Biochemist: The target is a CopG family transcriptional regulator from a Thermoprotei archaeon.

Target sequence: MISMRNIFVRGIDENVYREVKARAALLGITLSEVVNMALKEWLKKPVIIENSGRDVRRIVDRLVDEYLAKGVKGYIVVFNRGERHIVCRSLDEAIDSIRKAYVEEKIYSAVIREIKPRPVKFLEIGGGMLEIRGEI

Starting minibinder: MSEENKRRNIIIRLLLDGKIPVEIEVVMSLKEARELIKSLGPNSKFYEVFIEDGKVIPIEELLQ

Co-folded model of the target and the binder:
């Protein structure tokens, strides 16, 4: 049994829509068929959780700075967009920790970052320079 | 050759073991990144490799 759903979508790029509609007509297929093919293609891509969003990056950068100040070396593993973290001595240990956390805690994402100094950035304002630390 | 050994900030985005979204950001060479990616497969899927300047390296190109 085939289950089909009607949907309503706003905000489609007009130029894209026009070209899609024209090509579908030339190929003798419906717009619904084109959308289904496109959605099936999209589903073939693995789910990508935005681990590198600006909020997550700020959390990781702060943690790196903290551990650098303590003289800690190694890698930080941040779980679930910042809910908790650990420090590991190697990439292999970091990878293993993620696998273990998935089994034990059902985590949904992780970030591994090497504990290293971040470059100092300068921001030009009004013809002058300001030092920006890697924290936001 | 010397490009392969140049150490740079590399970001790798993958689905570890086909299940766990992971981002790895470390300083390494492209050669080291290739070796890491091979060590994590075949059950992992890789999406993107970035270098410092924001250039995306297609995974197929890296694994040649």

Structural biologist: All structures and binding outcomes here are computed, and none has been tested by experiment.

Biochemist: What happens when the binder's leucine 16 goes to valine and methionine 28 to glutamine?

Structural biologist: Predicted affinity decreases. Leu16, on the first strand, rests against the target's Ile95, Ile98 and Arg99, and the shorter valine misses Ile98. On the second strand, Met28 only grazes the target's Leu91, whereas Gln28 meets Val120 and Leu123. The binder also sits differently, so lost hydrophobic contact may be only part of the explanation.

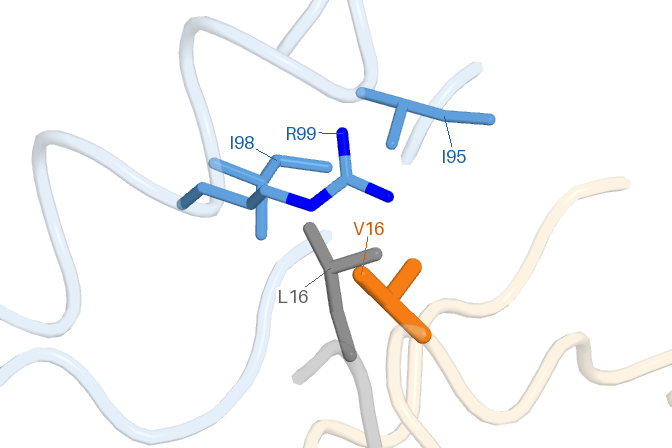
Leucine 16 to valine near the target's Ile95, Ile98 and Arg99, with the old side chain gray, the new one orange and target residues blue. Throughout, dashed lines are the polar contacts of just the one model drawn; the text counts only contacts that most of the models share.

Biochemist: And serine 39 to arginine with tyrosine 47 to glutamate?

Structural biologist: Predicted affinity is about unchanged. Arg39, on the binder's helix, gains a salt bridge to the target's Asp92. Position 47, on the third strand, trades the target's Pro46 for Lys45 and Val47, hydrogen-bonding to the latter's backbone. Contacts with the target's Ser52 disappear, so gains and losses may cancel.

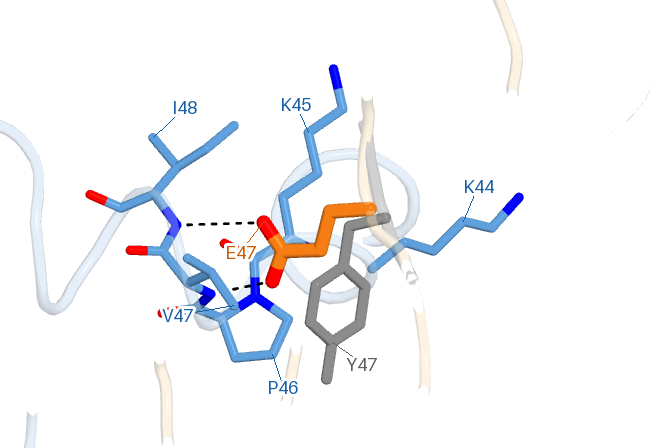
Tyrosine 47 to glutamate beside target residues Lys44 through Ile48.

Biochemist: What about glutamate 25 to glutamine with methionine 28 to glutamine?

Structural biologist: This is expected to hurt badly, and no reliable binding mode emerges. In the starting design, Glu25 on the second strand pairs its backbone with the target's Ile112 and Glu114 and forms a salt bridge with Arg113. Glutamine lacks that charge, but either mutation could contribute.

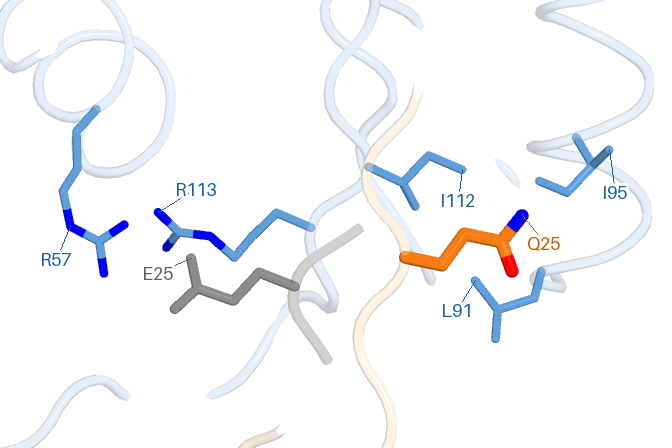
Glutamate 25 to glutamine, overlaid on the earlier pose, near the target's Arg57, Ile112 and Arg113.

Biochemist: Take valine 26 to alanine, valine 27 to phenylalanine and glutamate 52 to aspartate.

Structural biologist: Predicted affinity increases, making this mutant the current lead. On the second strand, Ala26 has less contact than valine with the target's Tyr75 and Glu114. Phe27 keeps the backbone hydrogen bond to the target's Glu114 and the contact with Lys116, whose long hydrocarbon stem could suit a ring. Loop position 52 stays off the target. These contacts don't clearly explain the gain.

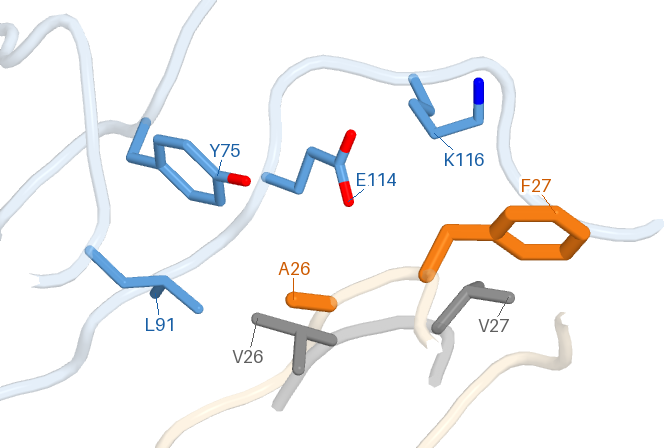
Valine 27 to phenylalanine and valine 26 to alanine, with the target's Tyr75, Leu91, Glu114 and Lys116.

Biochemist: On that background, how does isoleucine 37 to methionine fare with tyrosine 47 to glutamate?

Structural biologist: The predicted effect is positive, and both mutations carry forward into the current lead. Helix position 37 has no lasting target contact either way. Glu47 lies against the target's Lys45, where tyrosine meets Pro46. An acid beside lysine is plausibly favorable, but the same mutation appears in the earlier neutral mutant, so it cannot take sole credit.

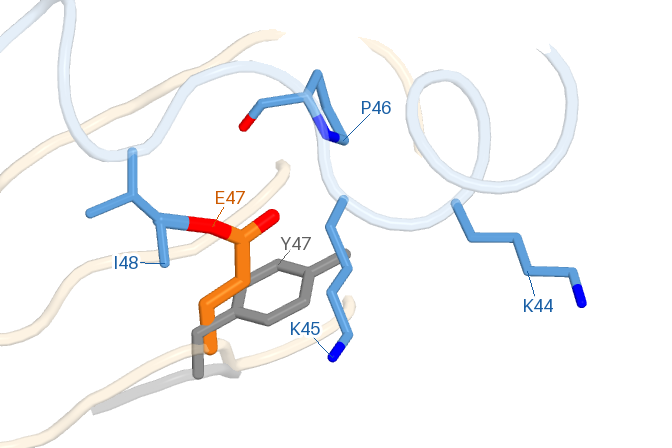
Tyrosine 47 to glutamate near the target's Lys44, Lys45, Pro46 and Ile48.

Biochemist: What does glutamate 25 to glutamine do alongside glutamate 48 to tyrosine?

Structural biologist: The pair is expected to reduce affinity. In the current lead, Glu25 forms salt bridges with the target's Arg57 and Arg113. Gln25 keeps the backbone pairing and hydrogen-bonds to Arg113, but loses both bridges, a plausible cost. On the third strand, Tyr48 gives up a faint contact with the target's Ile48, and the binder shifts.

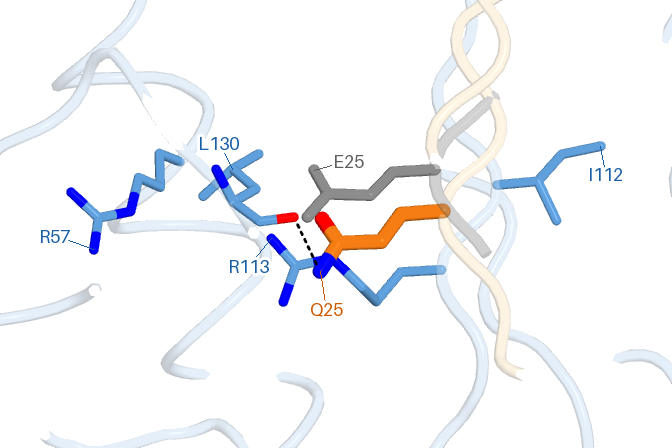
Glutamate 25 to glutamine with the target's Arg57, Ile112, Arg113 and Leu130.

Biochemist: And leucine 15 to isoleucine with isoleucine 24 to tyrosine?

Structural biologist: Predicted affinity decreases sharply. First-strand position 15 loses only a glancing contact with the target's Pro46. Ile24, on the second strand, sits against the target's Ile112, and tyrosine also reaches Tyr75 and Leu91. However, the binder's Phe27 loses its hold on Glu114 and Lys116, and its Leu16 leaves Arg99. The ring may be too bulky for the chains to settle together.

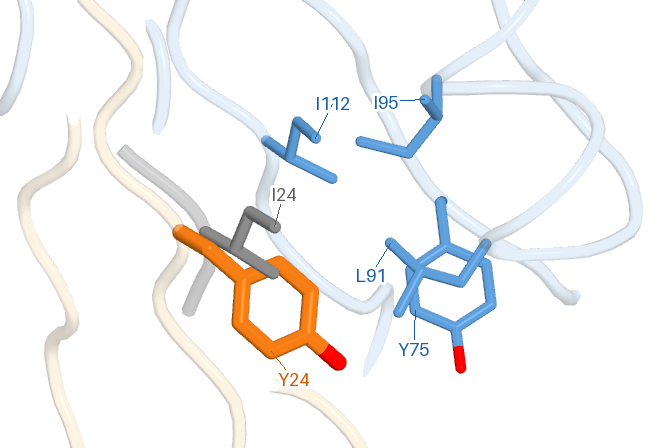
Isoleucine 24 to tyrosine among the target's Tyr75, Leu91, Ile95 and Ile112.

Biochemist: How about isoleucine 20 to leucine and isoleucine 24 to phenylalanine?

Structural biologist: The predicted effect is strongly negative. Second-strand Leu20 keeps the target's Tyr102 but exchanges Ile98 for Ile107 and Tyr108. Phe24 adds the target's Leu91 and Ile95, while the binder's Leu16 loses Ile95 and its Phe27 loses Lys116. Again a ring at 24 accompanies losses elsewhere, suggesting crowding, though neither mutant isolates it.

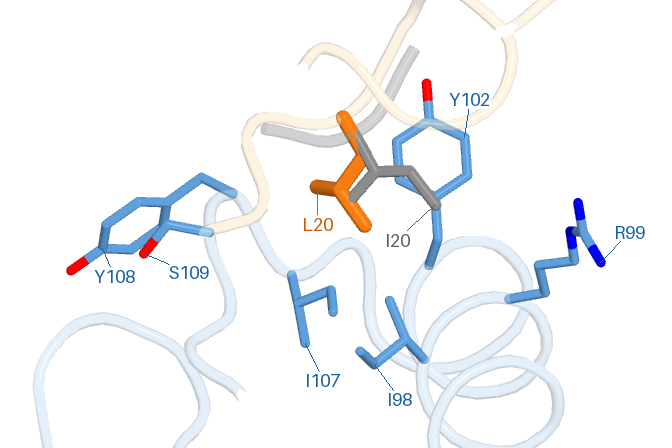
Isoleucine 20 to leucine near the target's Ile98, Tyr102, Ile107 and Tyr108.

Biochemist: What comes of glutamate 23 to arginine, glutamate 25 to tyrosine and leucine 40 to asparagine?

Structural biologist: They are expected to hurt considerably. Second-strand Arg23 retains backbone bonds to the target's Ala110 and Ile112. Tyr25 lies against the target's Val111 and Arg113 but cannot form salt bridges. On the helix, Asn40 hydrogen-bonds to the target's Arg99 yet lacks leucine's contact with Ile95. The binder shifts, perhaps reflecting the loss of both charge pairing and hydrophobic contact.

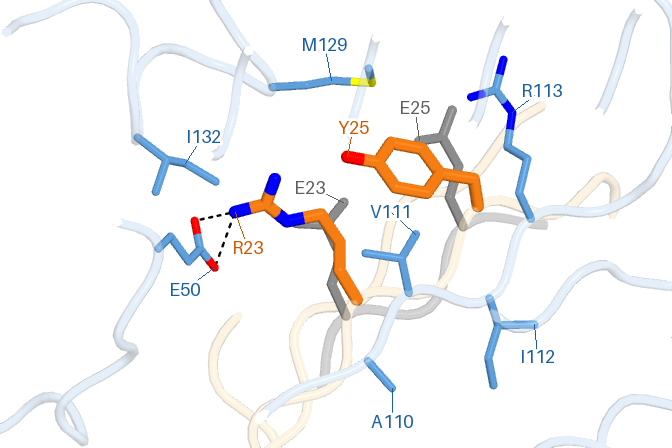
Glutamate 25 to tyrosine and glutamate 23 to arginine beside target residues Ala110 through Arg113.

Biochemist: Consider glutamate 23 to leucine, valine's replacement phenylalanine 27 to proline, and glutamate 47 to aspartate.

Structural biologist: Predicted affinity falls a long way. Leu23 adds contacts with the target's Asn51 and Val111, and Asp47 moves from its Lys45 to Pro46 and Ile48. Pro27 still touches the target's Glu114 and Lys116, but the backbone hydrogen bond is gone. Proline has no amide hydrogen and fits strands poorly, making it a likely contributor.

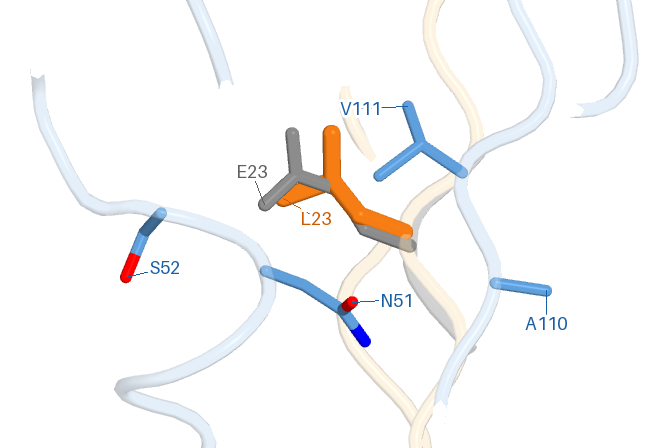
Glutamate 23 to leucine with the target's Asn51, Ser52, Ala110 and Val111.

Biochemist: What if glutamate 25 to glutamine comes with glutamate 48 to arginine?

Structural biologist: Predicted affinity holds roughly steady, and the current lead stays. Gln25 again replaces its salt bridges with a hydrogen bond to the target's Arg113. The binder shifts, and Arg48 forms a salt bridge with the target's Glu131. Since the Tyr48 version fares worse, that bridge may compensate, and the charge at 25 appears dispensable in this setting.

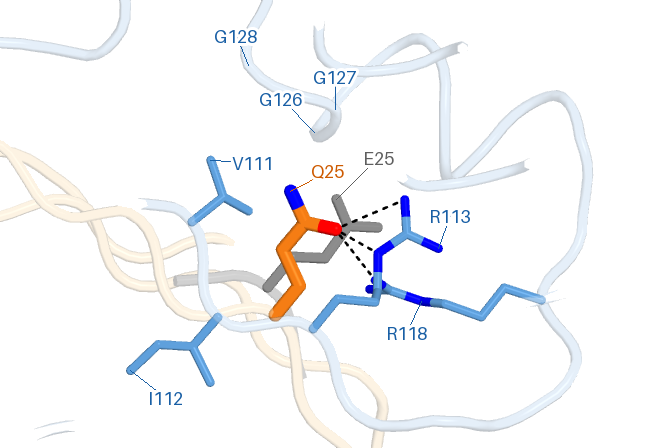
Glutamate 25 to glutamine near the target's Val111, Ile112, Arg113 and Arg118.

Biochemist: And valine 22 to glutamine with glutamate 47 to glutamine?

Structural biologist: This mutant is expected to reduce affinity greatly. Second-strand Gln22 still meets the target's Ile98, but brings a polar amide to a hydrophobic surface. The binder shifts, its Leu16 and Ile20 lose Ile98, and its Lys19 loses the target's Tyr102, suggesting that the whole cluster loosens. Gln47 also leaves the target's Lys45 and only brushes Pro46.

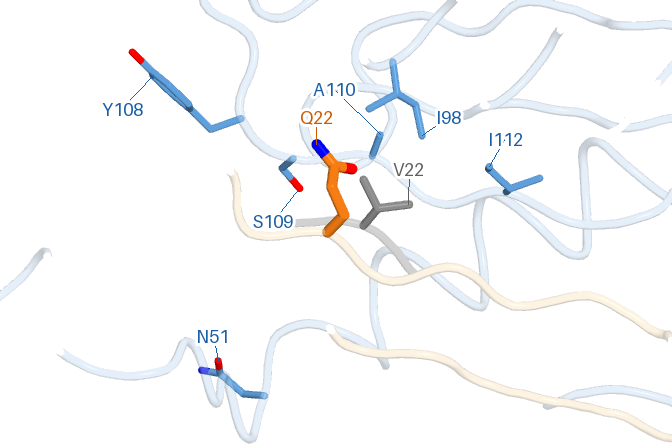
Valine 22 to glutamine near the target's Ile98, Ala110 and Ile112.

Biochemist: How do arginine 13 to tyrosine and glutamate 23 to aspartate compare with the current lead?

Structural biologist: Their predicted effect is negative. First-strand Arg13 lightly touches the target's Ile48 and Ser52, and tyrosine loses that. Asp23 keeps its backbone bonds and adds the target's Val111. The contacts explain little, although aspartate generally favors strands less than glutamate does.

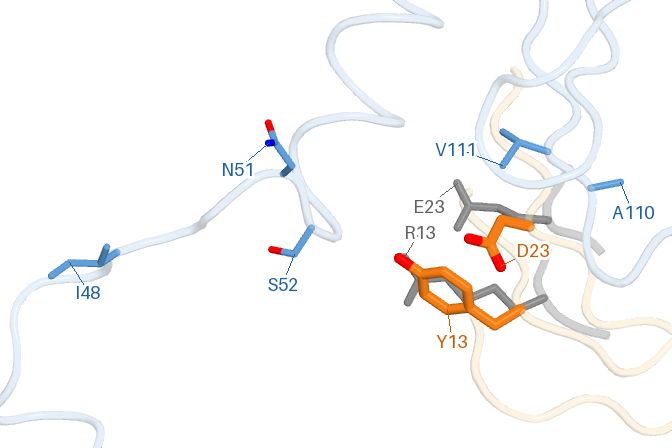
Glutamate 23 to aspartate and arginine 13 to tyrosine, with the target's Ile48, Ser52, Ala110 and Val111.

Biochemist: What about glutamate 47 to aspartate with glutamate 48 to methionine?

Structural biologist: Predicted affinity decreases. Asp47 skims the target's Pro46 and Ile48 instead of resting on Lys45, Met48 makes no lasting contact, and the binder shifts. Aspartate keeps the charge but may be too short to reach the lysine.

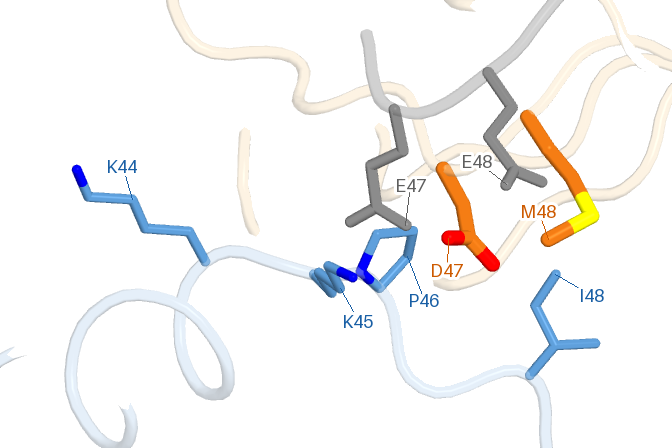
Glutamate 47 to aspartate and glutamate 48 to methionine near the target's Lys45, Pro46 and Ile48.

Biochemist: Take arginine 13 to lysine, glutamate 25 to alanine and leucine 36 to aspartate.

Structural biologist: A large drop in affinity is predicted. Lys13 is out of contact, and Ala25 keeps only its backbone bonds, with nothing to offer the target's arginines. On the helix, Asp36 presses a charge against the target's hydrophobic Leu91, which is probably costly. The binder shifts, and its Arg7 approaches the target's like-charged Lys116 as Phe27 loses that contact.

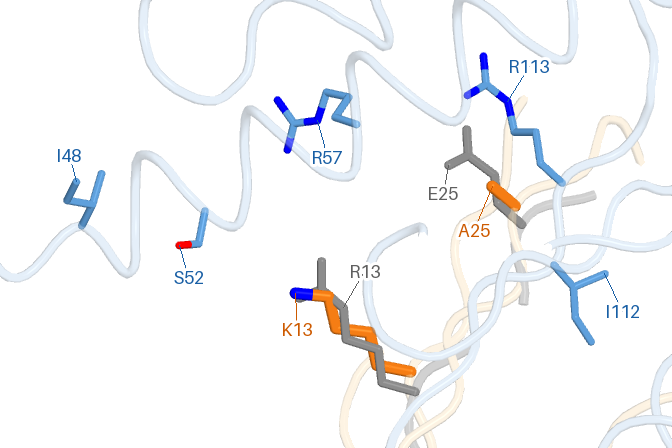
Glutamate 25 to alanine and arginine 13 to lysine, with the target's Ile48, Ser52, Arg57 and Arg113.

Biochemist: And aspartate 17 to tyrosine, isoleucine 20 to glutamate and leucine 40 to threonine?

Structural biologist: The predicted effect is severely negative, with no dependable placement of the binder. In the current lead, the loop residue Asp17 forms a salt bridge with the target's Arg99, Ile20 covers its Ile98 and Tyr102, and Leu40 meets its Ile95. Removing that acid while making two hydrophobic residues polar probably undermines the grip on this target helix.

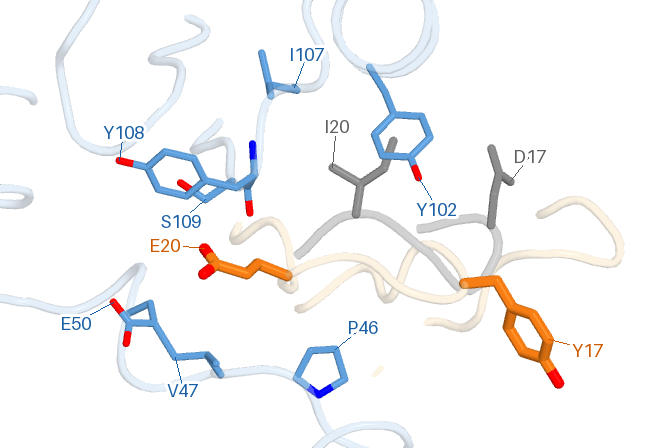
Isoleucine 20 to glutamate and aspartate 17 to tyrosine, overlaid on the earlier pose, with the target's Tyr102, Ile107 and Tyr108.

Biochemist: What happens with leucine 16 to glutamate, aspartate 17 to tyrosine and glutamate 47 to tryptophan?

Structural biologist: These are expected to hurt greatly, and the model finds no convincing complex. Glu16 would put a charge where leucine covers the target's Ile95 and Ile98, Tyr17 cannot form the salt bridge to its Arg99, and Trp47 removes the acid beside its Lys45. Their separate costs are unknown.

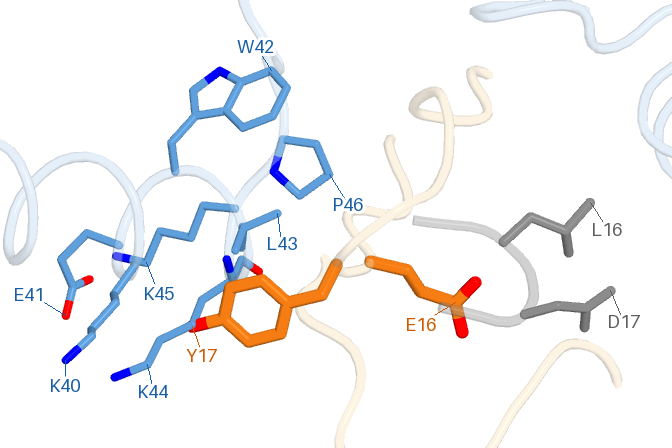
Aspartate 17 to tyrosine and leucine 16 to glutamate, overlaid on the earlier pose, with target residues Lys40 through Pro46.

Biochemist: How about leucine 16 to isoleucine, alanine 26 to valine and glutamate 47 to tyrosine?

Structural biologist: Predicted affinity decreases. Ile16 keeps the target's Arg99 but loses Ile95 and Ile98. The other two mutations restore starting residues, with Val26 meeting the target's Tyr75, Leu91 and Glu114, and Tyr47 its Pro46 and Ile48. As with valine at 16, branching next to the backbone may not reproduce leucine's reach, though the reversions could also matter.

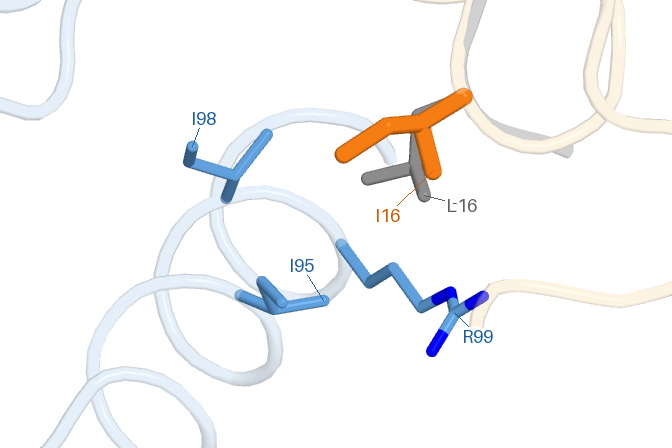
Leucine 16 to isoleucine with the target's Ile95, Ile98 and Arg99.

Biochemist: Which design comes out best overall?

Structural biologist: The one combining valine 26 to alanine, valine 27 to phenylalanine, isoleucine 37 to methionine, tyrosine 47 to glutamate and glutamate 52 to aspartate. Its interface is confidently modelled, and its predicted affinity exceeds that of the starting design.

Final sequence: MSEENKRRNIIIRLLLDGKIPVEIEAFMSLKEARELMKSLGPNSKFEEVFIDDGKVIPIEELLQ

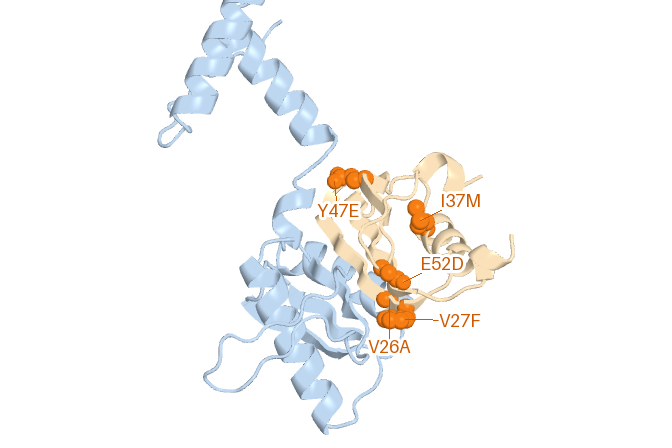
The whole final complex, with the target pale blue, the binder pale orange and side chains that differ from the start as orange spheres.

Biochemist: So what does this target want from a binder?

Structural biologist: The predictions favor a strand whose backbone, at binder positions 21, 23, 25 and 27, pairs with the target's Ala110, Ile112 and Glu114. Beside it they favor aliphatic side chains, with the binder's Leu16, Ile20, Val22 and Leu40 covering the target's Ile95, Ile98 and Tyr102, and its Ile24 against Ile112.

They also favor acids facing basic target residues: Asp17 at Arg99, Glu25 at Arg57 and Arg113, and Glu47 near Lys45. Glutamine at 25 is tolerated when accompanied by Arg48. The best design also pairs a small Ala26 with an aromatic Phe27 against the target's Lys116.

The predictions argue against rings at binder position 24, proline in the pairing strand, valine or isoleucine at 16, and polar or charged groups against the target's hydrophobic patch. Because every mutant combines mutations, these preferences remain inferences.